Scientist: The target is a thioredoxin from an unclassified Bacteroidota bacterium, and the binder is a nanobody. Both are numbered sequentially, with no antibody numbering scheme.

The target sequence is MFIDQIFDYKANPQKWVYKGDKPAIIDFYATWCGPCKRVAPIMEELAAEYDGQINIYKVDTDKEKELAGQVFGIRSIPSILFIPVDGQPTMYTGAYPKERYVELIKENLLKK

The starting nanobody is QVQLQESGGGLVQAGGSLRLSCAASGNLSNLIQMGWYRQAPGKERELVAGINRFGIEAYADSVKGRFTISRDNAKNTVYLQMNSLKPEDTAVYYCAVLARSARRPGESYEYWGQGTQVTVSS

Structure prediction before any mutation:
Amino acid sequence: MFIDQIFDYKANPQKWVYKGDKPAIIDFYATWCGPCKRVAPIMEELAAEYDGQINIYKVDTDKEKELAGQVFGIRSIPSILFIPVDGQPTMYTGAYPKERYVELIKENLLKK
Amino acid sequence: QVQLQESGGGLVQAGGSLRLSCAASGNLSNLIQMGWYRQAPGKERELVAGINRFGIEAYADSVKGRFTISRDNAKNTVYLQMNSLKPEDTAVYYCAVLARSARRPGESYEYWGQGTQVTVSS
């Protein structure tokens, strides 16, 4: 799923090559994580508000240990990856208010 | 084995800037991420910024827009440019390397530098 739609890290072990045609956000979380539970409804709201413009994905770090830990090196959750169509993604750790995520979307994903 | 040497810490007034450096040596063939953590007295060590093998940067909320991580792959050195410093940035800053375990597939090791003190006066 991730390899086919977002990034084939097996074919590209040293460089980012985005496969999607729209900007994306990935919410790296765990079900036991209190701050992650605060972010989840915010991501649902953003998914509705940006439907058709930005794809928002969730990755359970306990179910996807290789992807989270070995590929991306996630050591703090939530970690939110902002993926532009062109250029390098940026990751932000910690739970933010919704308006802060809107600022990051505008800064990282919607400015060409 | 990975060895880390930090430099660039010191005393600076609020609003000032510092640039931290961390030179890594040894076997980096299994690198996942390099980055900076900090620990203030009485607080837990926290991630400040990281950069992984794909060049993806990670930042804590408290430093975004003020700190920038970068890496010189030829020198195996990461830098942390710290601008608009505040007294709450006062901490010991540690360079860290996360690498895949060669002996235990699926596991990773953390390597840490000795730390460098950053003190921001008001």
């Amino acid at each position: 799923m991730f390899i086919d739609q977002i990034f084939d890290y097996k074919a590209n072990p040293q460089k980012w090559v985005y496969k999607g045609d729209k900007p994306a956000i990935i919410d790296f979380y765990a079900t036991w994580c209190g701050p992650c539970k605060r972010v989840a409804p915010i991501m649902e709201e953003l998914a509705a508000e940006y439907d058709g413009q930005i794809n928002i994905y969730k990755v359970d770090t306990d179910k996807e240990k290789e992807l989270a830990g070995q590929v991306f090196g996630i050591r703090s959750i939530p970690s939110i990856l902002f993926i532009p169509v062109d250029g390098q993604p940026t990751m932000y750790t910690g739970a933010y208010p919704k308006e802060r995520y809107v600022e990051l979307i505008k800064e990282n994903l919607l400015k060409k | 084995q990975v060895q880390l040497q930090e430099s660039g810490g010191g005393l600076v007034q609020a609003g000032g800037s510092l640039r931290l450096s961390c030179a890594a040596s040894g076997n980096l063939s299994n690198l996942i991420q390099m980055g900076w953590y900090r620990q203030a007295p009485g607080k837990e060590r926290e991630l400040v910024a990281g950069i992984n093998r794909f060049g993806i940067e990670a930042y804590a909320d408290s430093v975004k827009g003020r700190f920038t991580i970068s890496r010189d792959n030829a020198k195996n050195t990461v830098y942390l440019q710290m601008n608009s410093l505040k007294p709450e940035d006062t901490a010991v800053y540690y360079c860290a390397v996360l690498a895949r375990s060669a002996r235990r597939p699926g596991e990773s090791y953390e390597y840490w530098g000795q730390g460098t003190q950053v003190t921001v006066s008001s």

Where does it sit?

Colleague: All structures and binding effects here come from computation rather than measurement. The nanobody's CDR2 pairs backbone to backbone with the target strand carrying M91 and T93, and reaches a hydrophobic patch around target F7, W16 and F72. CDR1 meets target Q70, while CDR3 covers the stretch from there to R75. This design is our baseline until a mutant beats it.

Scientist: What happens with I32R, F54L and L98N, one swap in each CDR?

Colleague: Predicted affinity is far lower. In the baseline, I32 rests against target Q70, F54 against the patch around target F7, and L98 against target G73 and R75. The mutant cannot be placed reliably, so there are no new contacts to compare, and no single swap can be blamed.

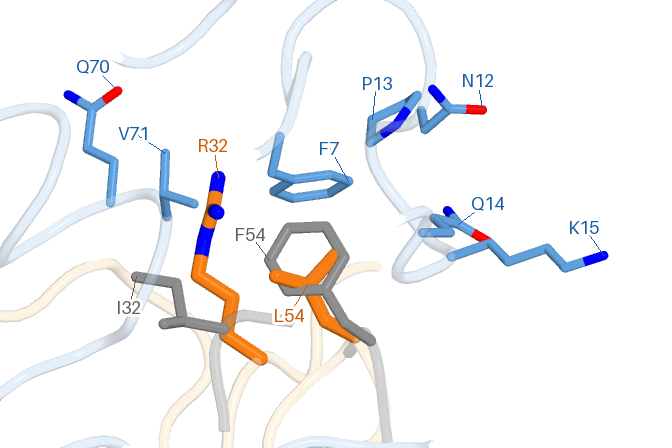
F54L and I32R near target F7, Q14 and Q70, with old side chains gray, new ones orange and target residues blue. These views use one predicted model apiece and draw its polar contacts as dashes; the text goes by what most predictions agree on, which may be fewer bonds.

Scientist: And Y59V, in CDR2?

Colleague: That mutant is a poorer predicted binder. Y59 lies against target T90 and Y92 and makes backbone hydrogen bonds to M91 and T93. Valine keeps Y92 and M91 but loses the others, suggesting that it is too small to cover this strand well.

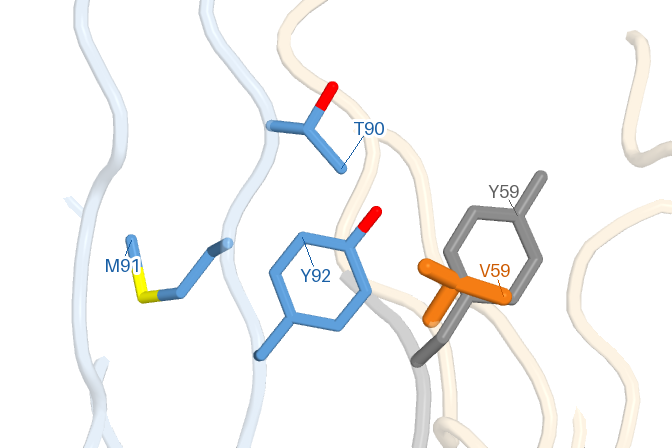
Y59V beside target T90, M91 and Y92.

Scientist: How about Y59F, with I32Q in CDR1 and E107T in CDR3?

Colleague: It comes out behind in the prediction. F59 keeps the tyrosine's contacts, Q32 hydrogen-bonds to the backbone of target Q70 where isoleucine packed, and position 107 still only grazes Q70. Lost nonpolar packing at 32 may matter, but the contacts give no clear cause.

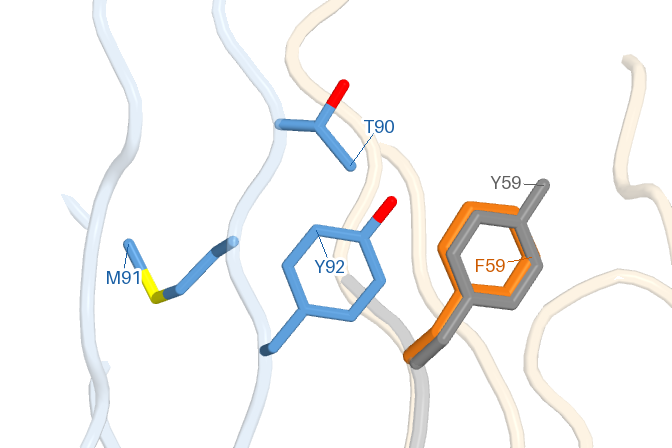
Y59F with target T90, M91 and Y92.

Scientist: What does I32F do alone?

Colleague: It is expected to hurt badly. Both side chains lean on target Q70, so the contacts don't explain the drop. Perhaps a rigid aromatic ring is hard to accommodate against this helix.

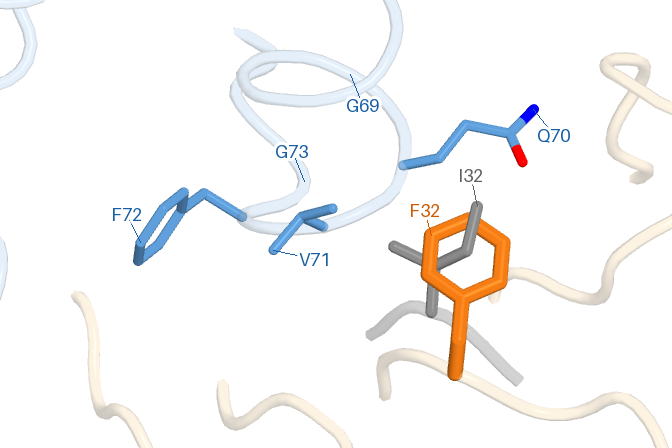
I32F beside the target stretch from G69 to G73.

Scientist: And E107D, in the binder's CDR3?

Colleague: Predicted affinity is about the same, and the baseline stays. Either acid only brushes target Q70, so shortening the side chain while keeping its charge probably disturbs little.

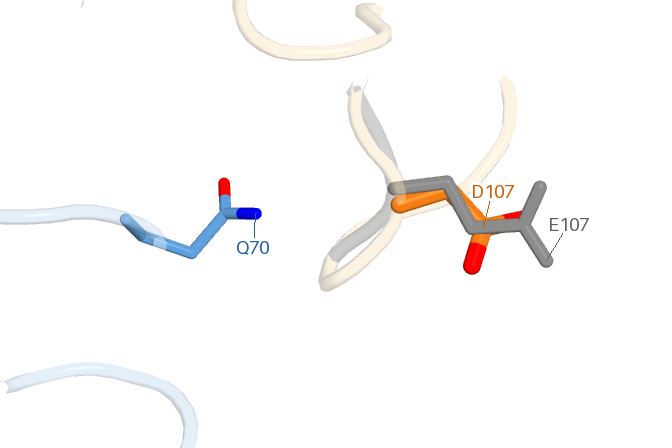
E107D near target Q70.

Scientist: What about I56L and E57L in CDR2, plus L98D in CDR3?

Colleague: This is expected to be a much weaker binder. L56 keeps target F72 and P89 but trades W16 for L81 and M91. L57 adds a backbone bond to target P89, and D98 replaces packing against target G73 and R75 with a salt bridge to R75. Meanwhile, binder F54 and G55 lose their hydrogen bonds to target Q88. The new contacts apparently fail to repay what is lost, though the swaps can't be separated.

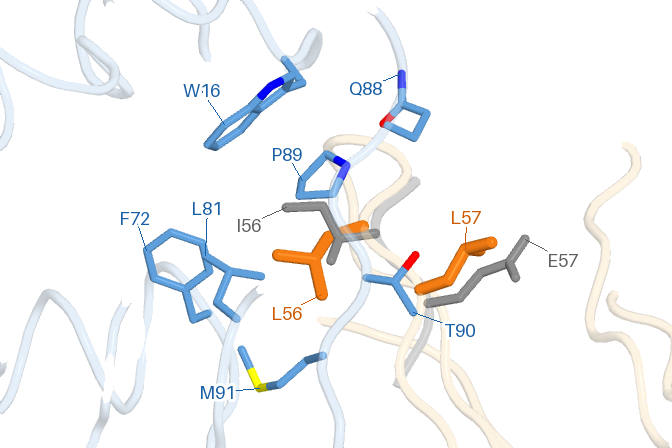
I56L and E57L among target W16, F72, L81, P89 and M91.

Scientist: How does N52Y, in CDR2, fare?

Colleague: It falls far behind in the prediction. Asparagine hardly reaches target V71 and F72, whereas tyrosine presses against F72 and M91. However, binder Y59 loses its contact with target Y92, so the bulky ring may shift CDR2 out of its fit along the strand.

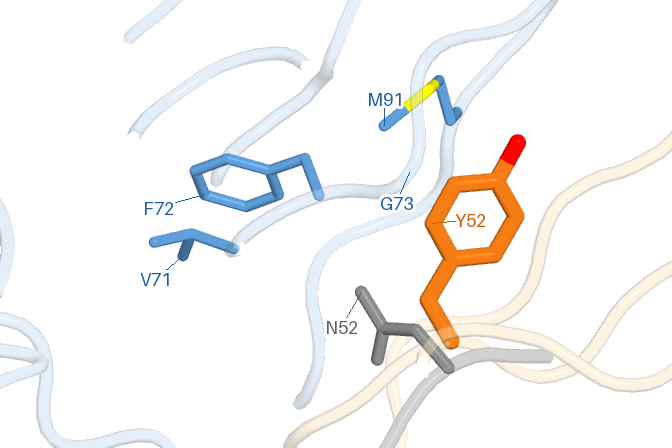
N52Y with target V71, F72, G73 and M91.

Scientist: Suppose F54G and I56T in CDR2 come with G106E in CDR3?

Colleague: That is a far poorer predicted binder, and it docks differently. Position 54 leaves the patch around target F7, and 106 loses its backbone bond to target Q70, with neither finding a steady partner. Position 56 moves from target W16, F72 and P89 to I74, S76 and I77. Stripping hydrophobic side chains from CDR2 plausibly removes its anchor, though G106E may contribute.

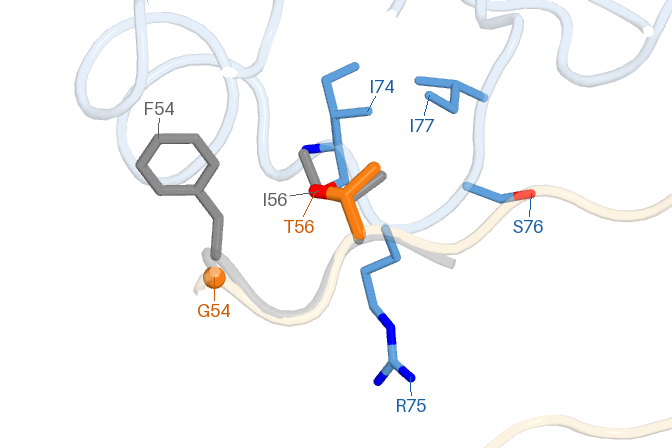
F54G and I56T with target I74, R75, S76 and I77, the old binder laid onto the new pose.

Scientist: What does reversing a CDR2 charge with R53E do?

Colleague: Predicted affinity is lower. Arginine donates hydrogen bonds to the backbone of target P13 and Q70. Glutamate cannot, and merely skims P13 and Q14, so it probably leaves a charge near the interface with nothing to compensate.

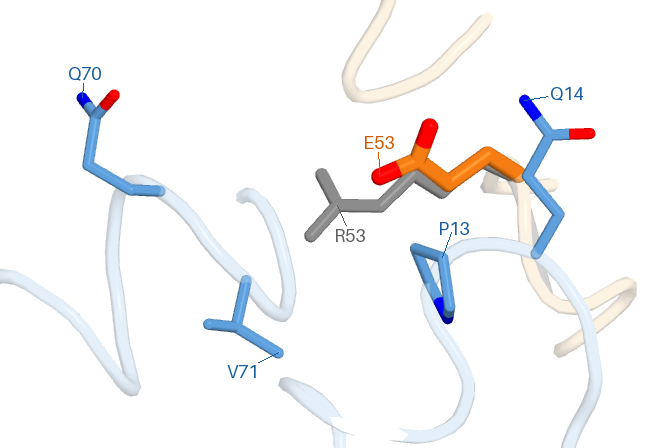
R53E near target P13, Q14, Q70 and V71.

Scientist: And F54I, A58V and Y59W, all in CDR2?

Colleague: The mutant comes out ahead in the prediction and becomes the baseline. I54 holds target F7, Q14 and K15 while giving up Y9, P13 and V71. V58 sits on target M91 as alanine did. W59 loses target T90 but keeps Y92 and the backbone pairing. In the framework, L47 gains contact with target T93, and D61 loses a hydrogen bond to target Y96. Larger nonpolar side chains may cover the strand better, but the credit belongs to the swaps as a group.

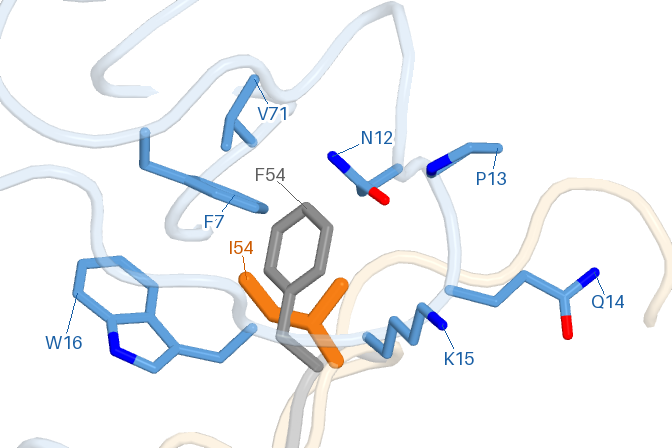
F54I among target F7, Q14, K15 and W16.

Scientist: On that baseline, what about R53I?

Colleague: It is expected to help, and it is carried forward. In this baseline R53 only grazes target P13 and Q14, as does isoleucine. The changes lie elsewhere: I54 exchanges its bond to target Q88 for backbone pairing with W16, I56 reaches target L81, and N52 bonds to the backbone of target F72, although S108 loses its bond to target R75. Removing a charge that has no partner may let the loop settle.

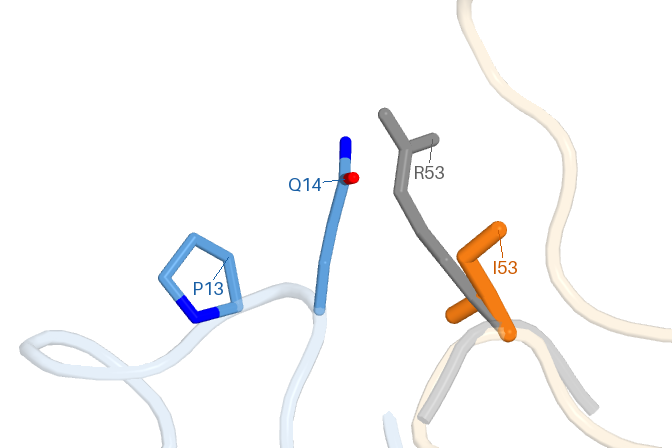
R53I beside target P13 and Q14.

Scientist: What about A102R, in CDR3?

Colleague: It comes out level in the prediction and isn't kept. Neither side chain makes lasting contact with the target, which probably explains the indifference.

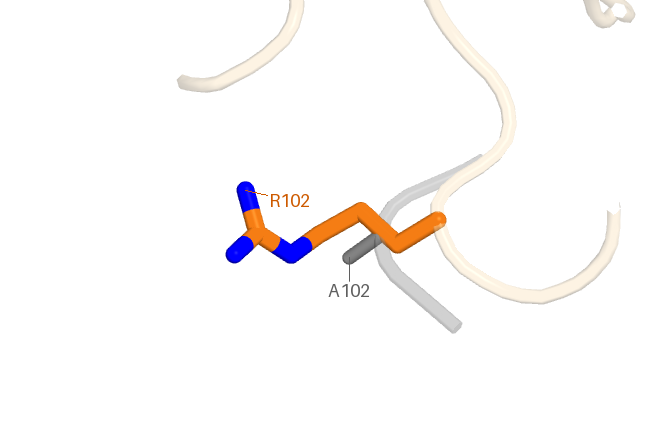
A102R, with no target residue near enough to be drawn.

Scientist: How do I56M, E57T and W59L do together in CDR2?

Colleague: Predicted affinity is much lower. M56 trades target W16 for M91, and T57 adds a backbone bond to target P89. L59 loses both the packing against target Y92 and the backbone bond to T93. Framework K64 gains a salt bridge to target E107 but approaches the like charge of target R100. The loss at T93 echoes Y59V, hinting that an aromatic residue at 59 supports the pairing, though it isn't isolated here.

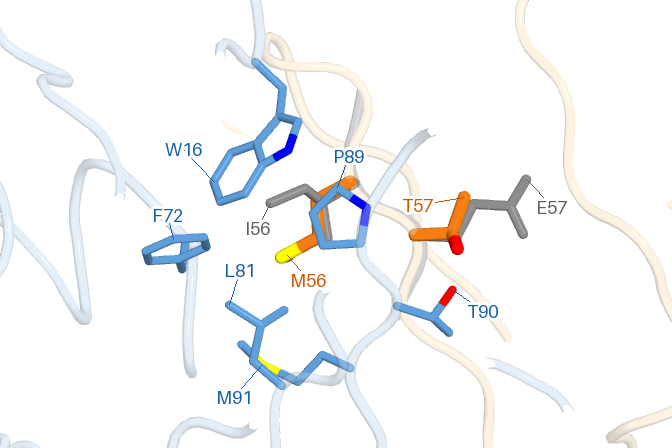
I56M and E57T with target W16, F72, L81, P89 and M91.

Scientist: And I32Q in CDR1, with L98Q and E110D in CDR3?

Colleague: Together they are expected to hurt a great deal. Q32 replaces packing with hydrogen bonds to the backbone of target Q70 and V71. Q98 scarcely reaches target G73 and R75, where leucine rested, and D110 keeps the salt bridge to R75 without the glutamate's packing. Binder I54 also loses its pairing with target W16. This side of the site may need close nonpolar contact as well as polar partners.

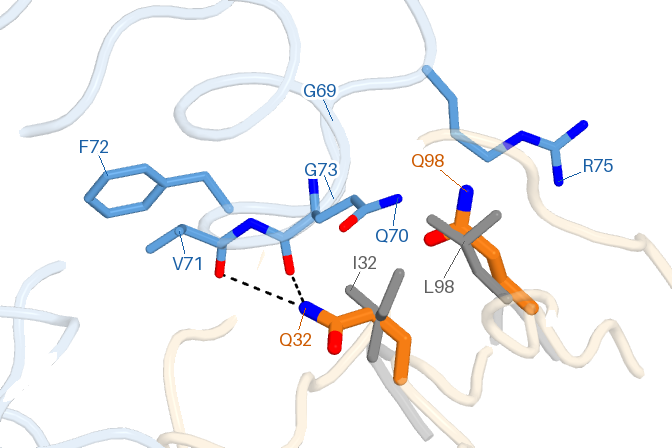
I32Q and L98Q near target Q70, V71, G73 and R75.

Scientist: What does N52I do in CDR2?

Colleague: It gives a better predicted binder, which becomes the baseline. Asparagine's hydrogen bonds to the backbone of target V71 and F72 give way to packing against F72. Burying an amide costs it its bonds to water, so a compact hydrophobic residue may suit this spot better, without the bulk of tyrosine.

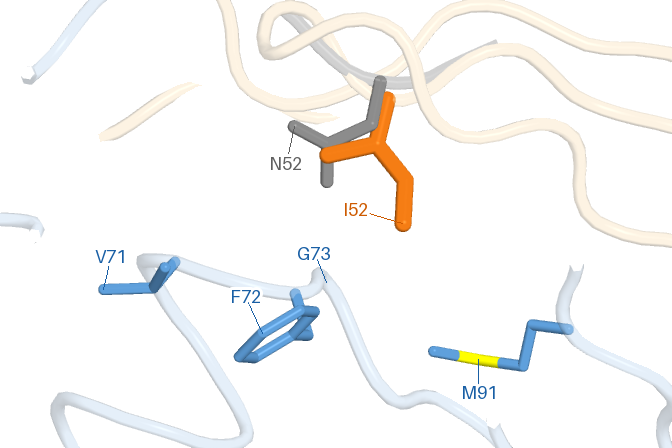
N52I with target V71, F72, G73 and M91.

Scientist: And E57P, further along that loop?

Colleague: That is expected to be a weaker binder. The backbone bond to target M91 survives, and proline adds contact with target Q88 and T90, so the contacts don't account for the result. Proline's constrained backbone may sit poorly in a paired strand.

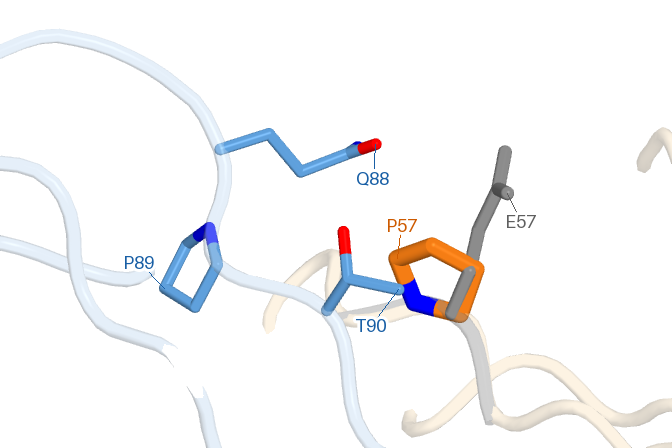
E57P beside target Q88, P89 and T90.

Scientist: What about I54L in CDR2, with L98V and R100E in CDR3?

Colleague: The prediction puts it behind. L54 touches the same patch as isoleucine, but its backbone bonds to target Q88 instead of W16. V98 keeps target R75 and loses G73, while E100 stays against target Q70 without arginine's hydrogen bond. Binder I56 also loses target L81. Any of these could contribute, despite some new hydrogen bonds elsewhere.

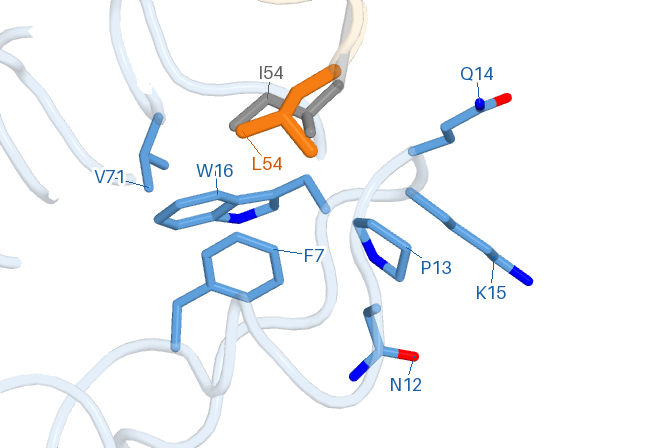
I54L among target F7, Q14, K15 and W16.

Scientist: And I54V by itself?

Colleague: Predicted affinity is essentially unchanged, so I54 stays. Valine preserves the packing against target F7, Q14 and K15 and the backbone pairing with W16, suggesting that isoleucine's extra carbon adds little.

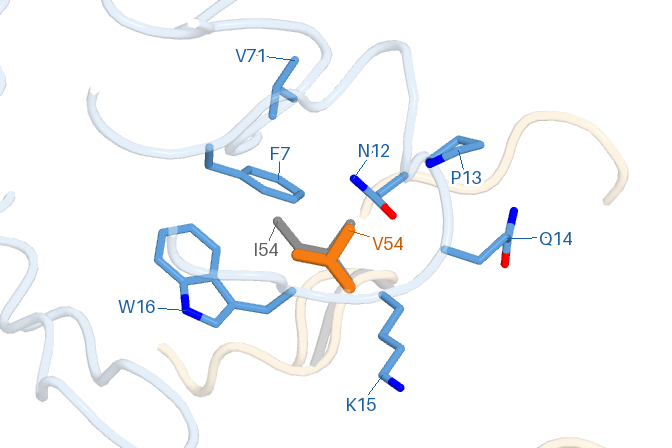
I54V with target F7, Q14, K15 and W16.

Scientist: How about I52L and V58W in CDR2, with L98T in CDR3?

Colleague: It is a much poorer predicted binder. L52 still meets target F72 and W58 still meets target M91, but T98 loses target G73 and hardly reaches R75. Lost packing at 98 or crowding at 58 could be responsible, as could the altered shape at 52.

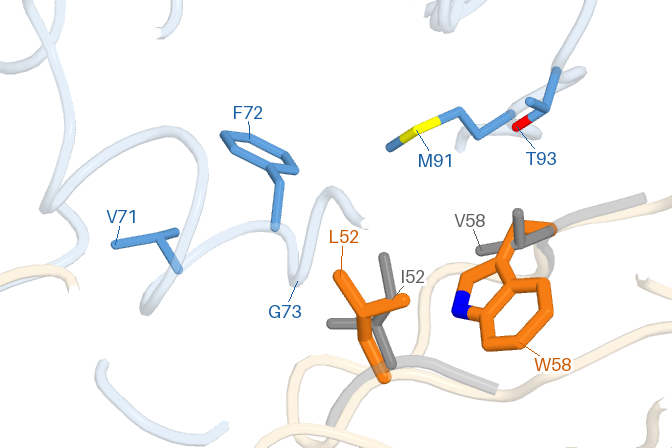
V58W and I52L near target F72, M91 and T93.

Scientist: Which design is best overall?

Colleague: The one carrying N52I, R53I, F54I, A58V and Y59W. Its predicted affinity is far higher than the starting design's, and its interface is modelled with confidence.

Its sequence is QVQLQESGGGLVQAGGSLRLSCAASGNLSNLIQMGWYRQAPGKERELVAGIIIIGIEVWADSVKGRFTISRDNAKNTVYLQMNSLKPEDTAVYYCAVLARSARRPGESYEYWGQGTQVTVSS

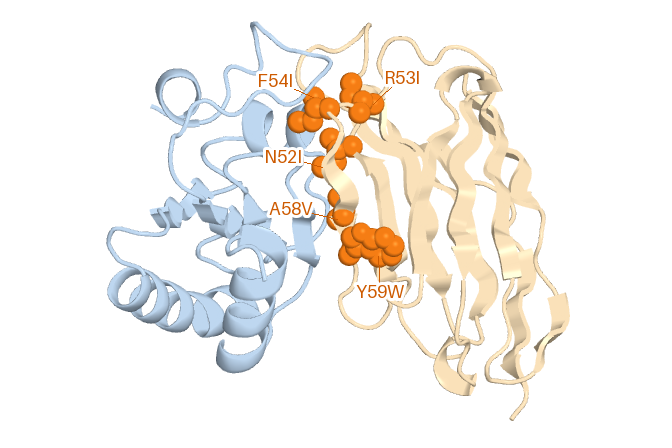
The whole final complex, with the target pale blue, the binder pale orange and side chains that differ from the start as orange spheres.

Scientist: So what does this target want from a binder?

Colleague: The predictions favor a largely hydrophobic CDR2 that pairs with the target's backbone, through binder 57 and 59 at target M91 and T93, and binder 54 at target W16. They favor compact, branched side chains: isoleucine at 52 against target F72, isoleucine or valine at 54 against target F7, and isoleucine at 56 among target W16, F72, L81 and P89. Isoleucine also suits 53. Valine at 58 and tryptophan at 59 cover target M91 and Y92, though their benefit is seen only together with F54I.

Outside CDR2, the predictions favor keeping binder I32 and R100 against target Q70, and binder L98 and E110 against target R75, mostly on the evidence of combined swaps. They argue against bulky rings at 32 or 52, glutamate at 53, proline at 57 and a small side chain at 59. Mutants that replace packing at 32 or 98 with polar groups all come out behind in the prediction, even when they gain a hydrogen bond or a salt bridge.